Nanobody swaps against a Bacillaceae SGNH/GDSL hydrolase

The binder covers a patch of helices and loops on this SGNH/GDSL hydrolase family protein, mixing nonpolar, polar and charged side chains. All structures and outcomes here are computed predictions, untested by experiment.

Target: MQKFLTALLAVGFLITLYLGQSHWNQERQASAKNKPVHQSSTSNIDDQNTEEQELLKLTSNWPANAVHQFKQSLKEDKPFTILFAGSPAIGSETDGSFPLIKEKLVKAFGERHINVELKTFNLTSTQLLYQKKQAEIAAVNADLIIFEPFIQKNNGEVLIKDTLQNTSKIIDDVQANKPETAFILQPAFPLYQAEIYPRQVAELKKYAQENKLTYLDHWTAWPDPTTAAMKDYLQPDMSAPSEQGYHVWSEYILNFLTNSKSESE

Starting nanobody: EVKLVESGGGLVQPGGSLRLSCAASGSISDFSFMGWYRQTPGKQRDLVADIYFRGATRYGDSVKGRFTISRDNTKNTVYLQMNSLKPEDTAVYYCYGLSDGLEEYWGQGTQVTVSS

The two are predicted to dock like this:
Amino acid sequence: MQKFLTALLAVGFLITLYLGQSHWNQERQASAKNKPVHQSSTSNIDDQNTEEQELLKLTSNWPANAVHQFKQSLKEDKPFTILFAGSPAIGSETDGSFPLIKEKLVKAFGERHINVELKTFNLTSTQLLYQKKQAEIAAVNADLIIFEPFIQKNNGEVLIKDTLQNTSKIIDDVQANKPETAFILQPAFPLYQAEIYPRQVAELKKYAQENKLTYLDHWTAWPDPTTAAMKDYLQPDMSAPSEQGYHVWSEYILNFLTNSKSESE
Amino acid sequence: EVKLVESGGGLVQPGGSLRLSCAASGSISDFSFMGWYRQTPGKQRDLVADIYFRGATRYGDSVKGRFTISRDNTKNTVYLQMNSLKPEDTAVYYCYGLSDGLEEYWGQGTQVTVSS
């Protein structure tokens, strides 16, 4: 029973991906062909349809509802808002990975089509909920949130079970405000030779899978955190990423969100 | 292959109520969201209501406060309770679902007619 259901779901998922991609490609080709012109008046429509199809190709790693909302935003000529939210570990408007990520995302999708915003909170997720600061996340009205759910900030202060419950509460409150908001979860940066933190990050990944939330698994791009090589990716006091660490992290995020091929290995 | 089948449409007087049902042949938990669109002749399909995987709901402006979307996972069914119906609610109502793999599913449609 379980193996049959798992196989059925796996086959259904693969068929759905194939049919969705085939439908997407067919719609793009039909749109281009349905603009036969010997007059210049339809050239702007053909350019928009071609631009839409190219932009949608970039979104292949996005959650389904985010791709759907992005397509709607393009049709309505409204910007799609991507929000990076989490602890200060994800950077600031001027430091770390975020300024470069914002610049490159805007360049890839076009300034007219996306907004990229940042909200960070120097709080545990328990403090965040007690102070009702998730309302500030909701108030952005983002279409897609790249959420770092305070695993590192909570470490040593909040049990992982409670951290995951807090994560659900934040997501639910944001989606109560805007149901179509999609989430991609990510951990903060790895820590050198931490014992408990990697297990909590593994629980976050499991939580994402169980809740059908997309997980941005950027730890796969870092060196093994148990080895000395990791020290080159952290500041000397180990409290933040080094320049190399921010580069690895931002490159992974950009490649994921823009469906660009990074050199594997 | 997933099939969506609507039922519960019909003729009703203004101020009346109807409940639409959309039965899915597959698990509704495989959808990112499901819901209802409606279409009057000569116009595009408009959002009536949808319900997302985690339970959040969205309503079109013209139906907010009068219509309620809900689901029953054990019956693989999504419901639209329509109260305080007005003549402008007259339309063909389509069940819609977007799967996690971006596959779009539409029902055949059910007619709702609100006439004095």
């Amino acid at each position: 029973m379980q193996k049959f259901l798992t196989a059925l779901l796996a086959v259904g998922f693969l068929i759905t991906l194939y049919l969705g991609q085939s439908h997407w490609n067919q719609e793009r080709q039909a749109s281009a062909k349905n603009k036969p012109v010997h007059q210049s008046s339809t050239s702007n429509i053909d350019d928009q349809n071609t631009e839409e199809q190219e932009l949608l190709k970039l979104t292949s790693n996005w959650p389904a509802n985010a791709v759907h909302q992005f397509k709607q935003s393009l049709k309505e000529d409204k910007p799609f808002t991507i929000l990076f939210a989490g602890s200060p570990a994800i950077g600031s408007e001027t430091d770390g990975s975020f300024p470069l990520i914002k610049e490159k995302l805007v360049k890839a999708f076009g300034e007219r089509h996306i907004n990229v915003e940042l909200k960070t909170f120097n709080l545990t997720s328990t403090q965040l909920l007690y102070q009702k600061k998730q309302a500030e996340i909701a108030a952005v009205n983002a279409d897609l949130i790249i959420f770092e759910p305070f695993i590192q900030k909570n470490n040593g202060e909040v049990l992982i079970k409670d951290t995951l419950q807090n994560t659900s509460k934040i997501i639910d409150d944001v989606q109560a405000n805007k149901p179509e908001t999609a989430f991609i979860l990510q951990p903060a940066f790895p820590l050198y030779q931490a014992e408990i933190y990697p297990r909590q990050v593994a629980e976050l990944k499991k939580y994402a899978q169980e809740n059908k939330l997309t997980y941005l698994d950027h730890w796969t791009a870092w060196p093994d955190p148990t080895t000395a090589a990791m020290k080159d990716y952290l500041q000397p006091d180990m409290s933040a990423p080094s320049e190399q660490g921010y580069h690895v992290w931002s490159e992974y995020i950009l490649n994921f969100l823009t469906n660009s091929k990074s050199e594997s290995e | 292959e997933v099939k969506l089948v609507e039922s519960g449409g019909g003729l009703v007087q203004p101020g009346g109520s109807l409940r639409l049902s959309c039965a899915a042949s597959g698990s509704i938990s495989d959808f990112s969201f499901m819901g209802w669109y409606r279409q009057t002749p000569g116009k595009q399909r408009d959002l009536v209501a949808d319900i997302y995987f985690r339970g959040a709901t969205r309503y079109g402006d013209s139906v907010k406060g009068r219509f309620t979307i809900s689901r029953d996972n054990t019956k693989n069914t999504v419901y639209l309770q329509m109260n305080s119906l007005k003549p402008e609610d007259t339309a063909v109502y389509y069940c819609y679902g977007l799967s996690d793999g971006l596959e779009e599913y539409w029902g055949q449609g059910t007619q709702v007619t609100v006439s004095s």

Numbering is sequential along each chain, not an antibody scheme. Swapped residues are the binder's; those they touch are the target's. Each trial is compared with the parent sequence, the best design so far.

1. Serine 32 (CDR1) grazes Asn65. Arginine 54 (CDR2) touches Ile171, salt-bridges Asp172 and hydrogen-bonds Asn211. Does swapping serine 32 to alanine and arginine 54 to lysine weaken the hold? Result: Yes, the predicted hold is greatly reduced, with no reliable pose. Lysine keeps the charge but may not bridge both polar partners.

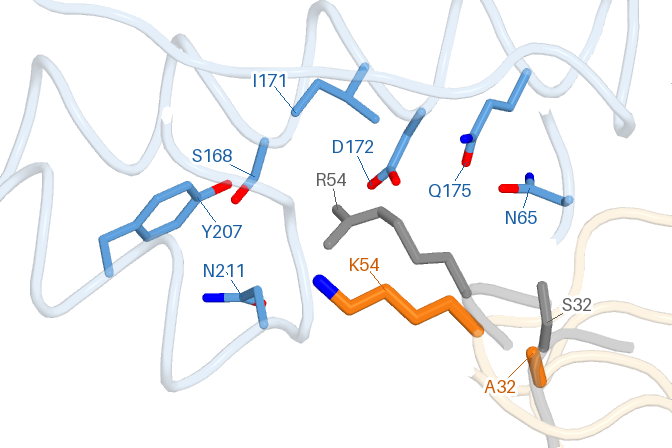
Arginine 54 to lysine and serine 32 to alanine, overlaid on the parent pose near Asp172, Asn211 and Asn65 (old side chains gray, new orange, target blue). These views use one predicted model apiece and draw its polar contacts as dashes; the text goes by what most predictions agree on, which may be fewer bonds.

2. Phenylalanine 31 brushes Lys212, serine 32 Asn65 and serine 99 Ala64; leucine 98 (CDR3) rests against Ala64 and His68. What is the impact of phenylalanine 31 to tyrosine, serine 32 to asparagine, leucine 98 to asparagine and serine 99 to leucine? Result: Most likely strongly negative. Placement becomes uncertain, perhaps because polar asparagine replaces leucine's nonpolar contact.

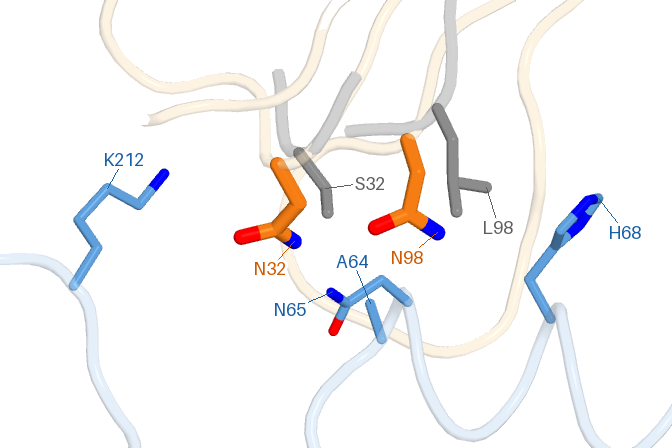
Leucine 98 and serine 32 to asparagine, near Ala64, Asn65 and His68.

3. Aspartate 30 skims Lys212 and serine 32 Asn65; phenylalanine 33 meets His68, and leucine 102 meets Ala64 and Val67. Are aspartate 30 to asparagine, serine 32 to alanine, phenylalanine 33 to tyrosine and leucine 102 to isoleucine bad news? Result: Yes, predicted binding is far worse. No trustworthy pose shows which of these modest swaps matters.

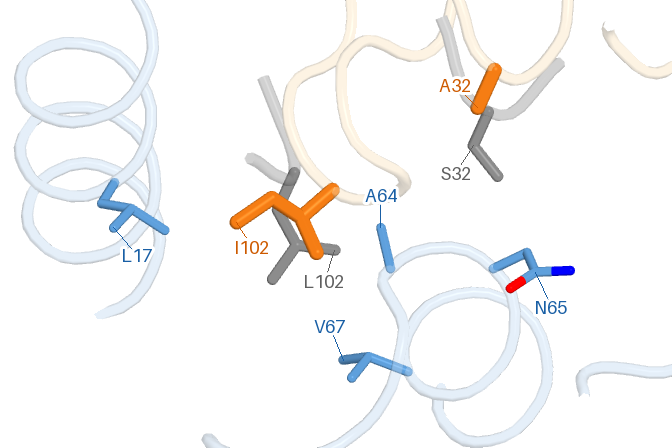
Leucine 102 to isoleucine and serine 32 to alanine, overlaid near Ala64, Asn65 and Val67.

4. Serine 29 makes a backbone hydrogen bond to Lys212; phenylalanine 53 lies against Asn211 and Lys212. Would serine 29 to lysine and phenylalanine 53 to tyrosine improve the binder? Result: Probably not; it looks far worse, without a dependable pose. Tyrosine's hydroxyl may fit poorly here.

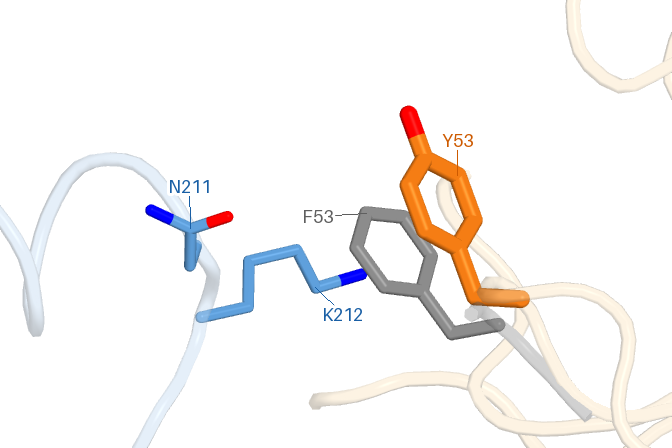
Phenylalanine 53 to tyrosine, overlaid beside Asn211 and Lys212.

5. Serine 32 grazes Asn65 and tyrosine 96 His68; phenylalanine 33 meets His68, and arginine 54 engages Ile171, Asp172 and Asn211. Do serine 32 to tyrosine, phenylalanine 33 to leucine, arginine 54 to isoleucine and tyrosine 96 to histidine loosen the hold? Result: Yes, sharply, in the prediction, and the pose is unresolved. Isoleucine cannot make arginine's polar bonds, one possible cause.

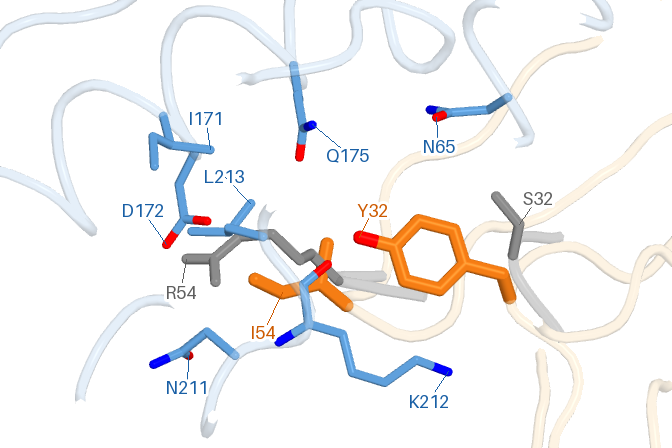
Arginine 54 to isoleucine and serine 32 to tyrosine, overlaid near Asp172, Asn211 and Asn65.

6. Leucine 102 touches Ala64 and Val67; glutamate 103 has no lasting partner. How do leucine 102 to tyrosine and glutamate 103 to valine affect binding? Result: Very negatively, most likely. The pose is uncertain; tyrosine may be too bulky beside this helix.

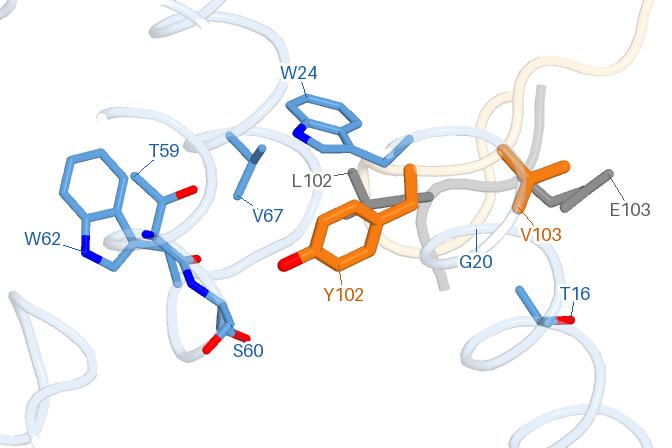
Leucine 102 to tyrosine and glutamate 103 to valine, overlaid near Trp62 and Val67.

7. Serine 32 only brushes Asn65, and glutamate 103 touches nothing consistently. Are serine 32 to asparagine and glutamate 103 to aspartate bad news? Result: Yes, predicted binding falls steeply and no clear pose emerges. Such sparse contacts do not explain it.

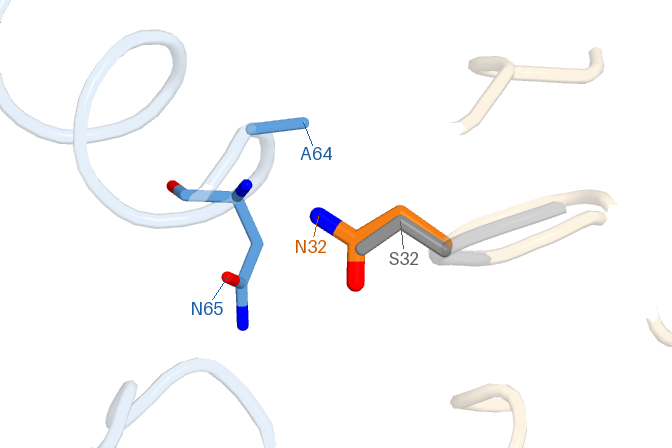
Serine 32 to asparagine, overlaid near Ala64 and Asn65.

8. Phenylalanine 33 meets His68; glycine 101 lacks a steady contact. Would phenylalanine 33 to lysine and glycine 101 to serine help? Result: Probably not; the design looks much worse, its placement doubtful. His68 may prefer a plain ring, or CDR3 may need glycine's flexibility.

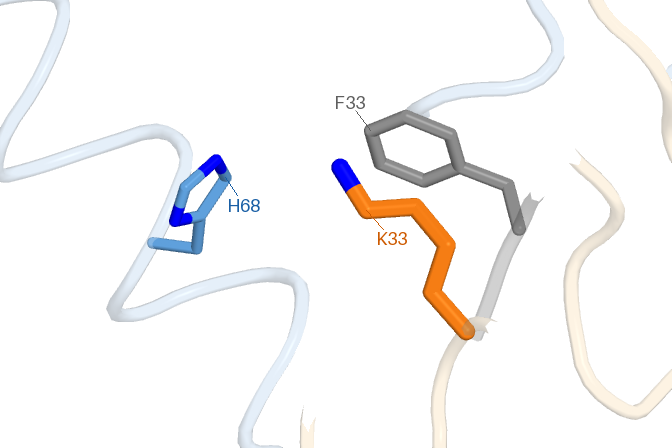
Phenylalanine 33 to lysine, beside His68.

9. Serine 29 bonds to Lys212, arginine 58 touches Pro179 and salt-bridges Glu180, leucine 102 meets Ala64 and Val67, and tyrosine 105 has no regular partner. Do serine 29 to arginine, arginine 58 to lysine, leucine 102 to alanine and tyrosine 105 to leucine weaken the hold? Result: No, the predicted hold becomes firmer, and this becomes the parent sequence. The pose shifts. Lysine keeps both contacts and also lies against Glu180, perhaps fitting that loop more closely. Arginine 29 retains the backbone bond, alanine touches only Ala64, and leucine 105 remains unengaged. No single swap can be credited.

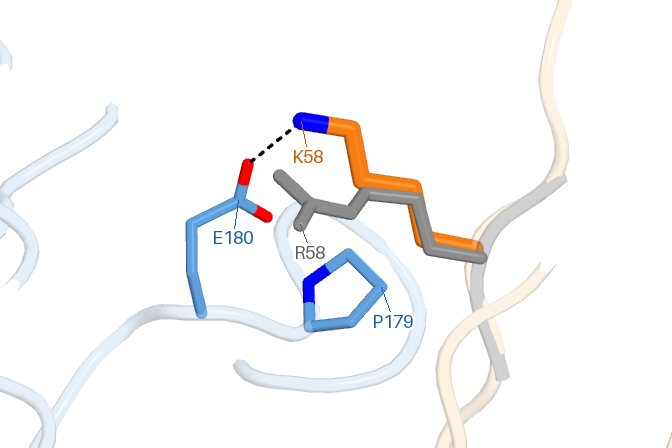
Arginine 58 to lysine at Pro179 and Glu180, with the old binder overlaid on the new pose.

10. Phenylalanine 53 meets Asn211 and Lys212; alanine 56 sits against Gln175 and Pro179. What is the impact of phenylalanine 53 to asparagine and alanine 56 to tyrosine? Result: Most likely severely negative, with no credible pose. Losing a ring at 53 or crowding 56 could be responsible.

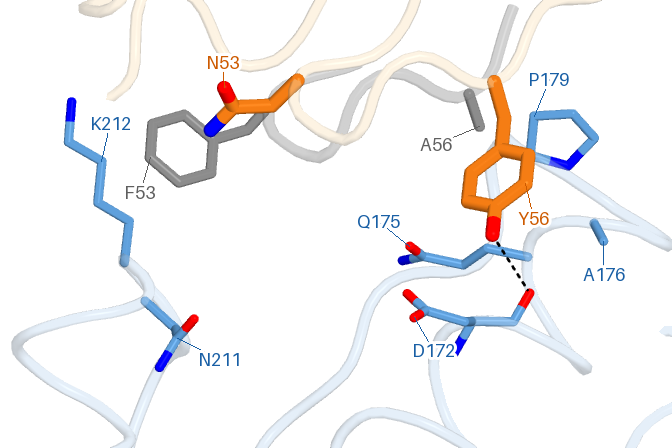
Alanine 56 to tyrosine and phenylalanine 53 to asparagine, near Gln175, Pro179 and Lys212.

11. Aspartate 30 now salt-bridges Lys212; tyrosine 52 covers Pro179 and Glu180. Are aspartate 30 to threonine and tyrosine 52 to valine bad news? Result: Yes, predicted binding is far poorer and the pose unsettled. Threonine lacks the charge, and valine may be too short to cover the proline.

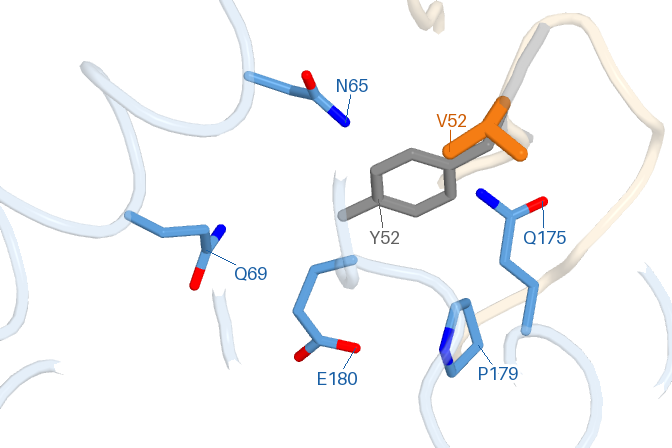
Tyrosine 52 to valine, overlaid near Pro179 and Glu180.

12. Tyrosine 52 and lysine 58 both touch Pro179 and Glu180, lysine with a salt bridge. Would tyrosine 52 to methionine and lysine 58 to arginine make a better binder? Result: Probably not; it looks far worse. The pose shifts, yet these contacts persist, and binder Tyr96 gains a hydrogen bond to His68. Contacts alone do not explain the drop; proline may favor an aromatic face.

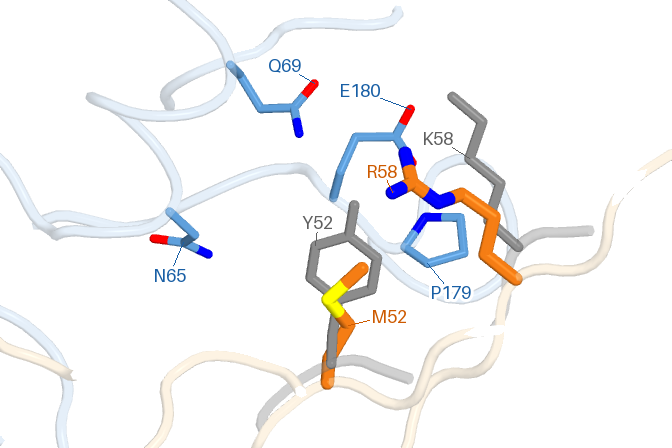
Tyrosine 52 to methionine and lysine 58 to arginine, near Pro179 and Glu180.

13. Arginine 29 has the backbone bond to Lys212; serine 99 grazes Ala64. Do arginine 29 to tyrosine and serine 99 to threonine weaken the hold? Result: No, a firmer hold is predicted, and both swaps carry forward. Both contacts survive a pose shift, and binder Phe31 gains a backbone hydrogen bond to Lys212, which may help.

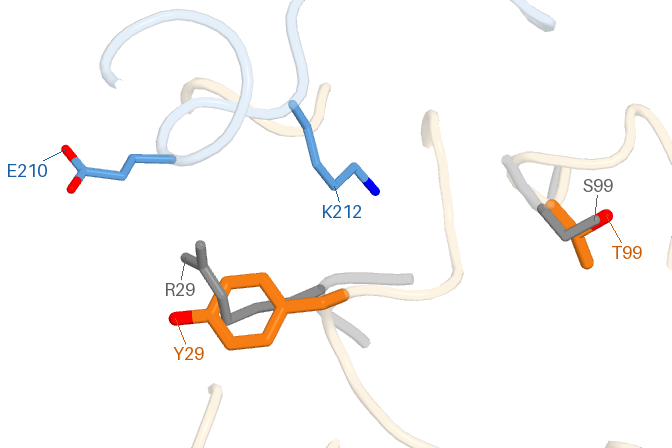
Arginine 29 to tyrosine and serine 99 to threonine, with Glu210 and Lys212.

14. Tyrosine 52 covers Pro179 and Glu180; aspartate 100 salt-bridges Lys212. How do tyrosine 52 to phenylalanine and aspartate 100 to phenylalanine affect binding? Result: Positively, most likely, giving a new parent sequence. Phenylalanine 52 keeps its partners, while phenylalanine 100 rests against Lys212. The pose shifts: binder Tyr29 and Phe31 lose their backbone bonds, and binder Ala102 leaves Ala64. A ring against lysine's long side chain may compensate, though neither swap is tested alone.

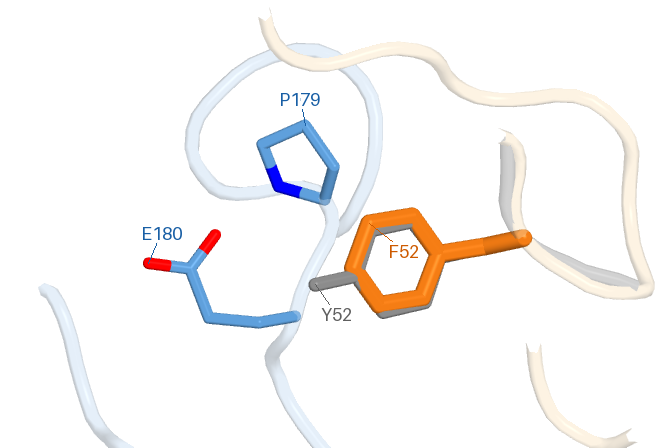
Tyrosine 52 to phenylalanine at Pro179 and Glu180, with the old binder overlaid on the new pose.

15. Alanine 56 meets Gln175 and Pro179; phenylalanine 100 meets Lys212. Are alanine 56 to phenylalanine and phenylalanine 100 to tryptophan bad news? Result: Yes, predicted binding is worse. Phenylalanine 56 additionally reaches Asp172 and Ala176, and tryptophan keeps Lys212, but the pose shifts and binder Lys58 loses Pro179. The added bulk may displace CDR2.

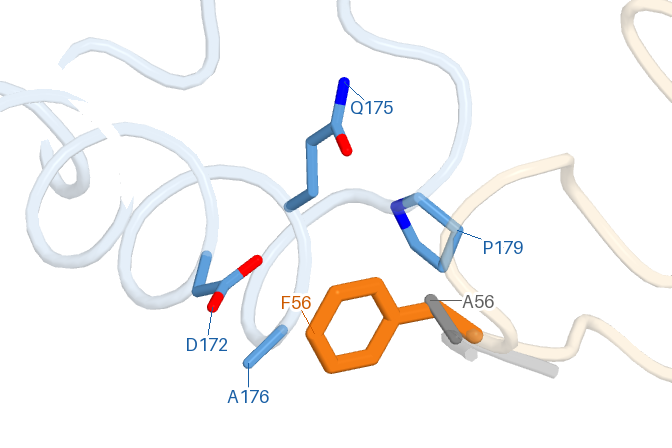
Alanine 56 to phenylalanine, near Asp172, Gln175, Ala176 and Pro179.

The best design comes from trial 14 and includes the swaps of trials 9 and 13. It is predicted to bind far better than the start, with a confidently modelled interface.

Final nanobody: EVKLVESGGGLVQPGGSLRLSCAASGSIYDFSFMGWYRQTPGKQRDLVADIFFRGATKYGDSVKGRFTISRDNTKNTVYLQMNSLKPEDTAVYYCYGLTFGAEELWGQGTQVTVSS

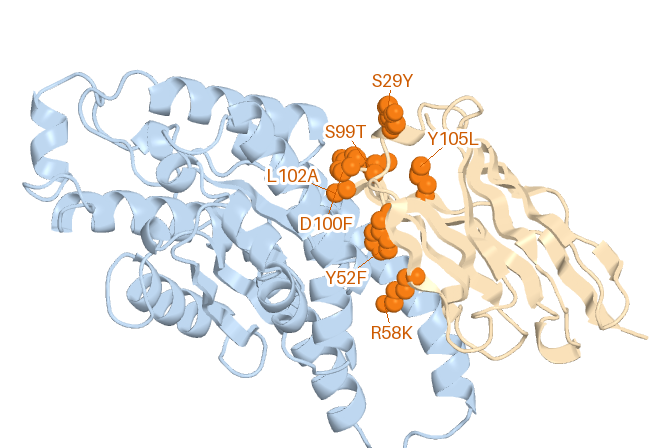
The final complex, target pale blue and binder pale orange, with changed side chains as orange spheres.

The predictions favor nonpolar binder residues, Phe33 and Leu98, against the target helix bearing Ala64, Asn65 and His68. Binder Arg54 reaches target Ile171, Asp172 and Asn211. The target's Pro179–Glu180 loop suits a ring at binder position 52, a positive Lys58, and a small Ala56 that also meets Gln175. Target Lys212 is met by binder Phe53 and Phe100.

The predictions argue against replacing binder Ser32, Phe33, Phe53, Arg54 or Leu98, removing the ring at 52, or putting a large ring at 56. Since swaps always come in groups, these cautions are inferences.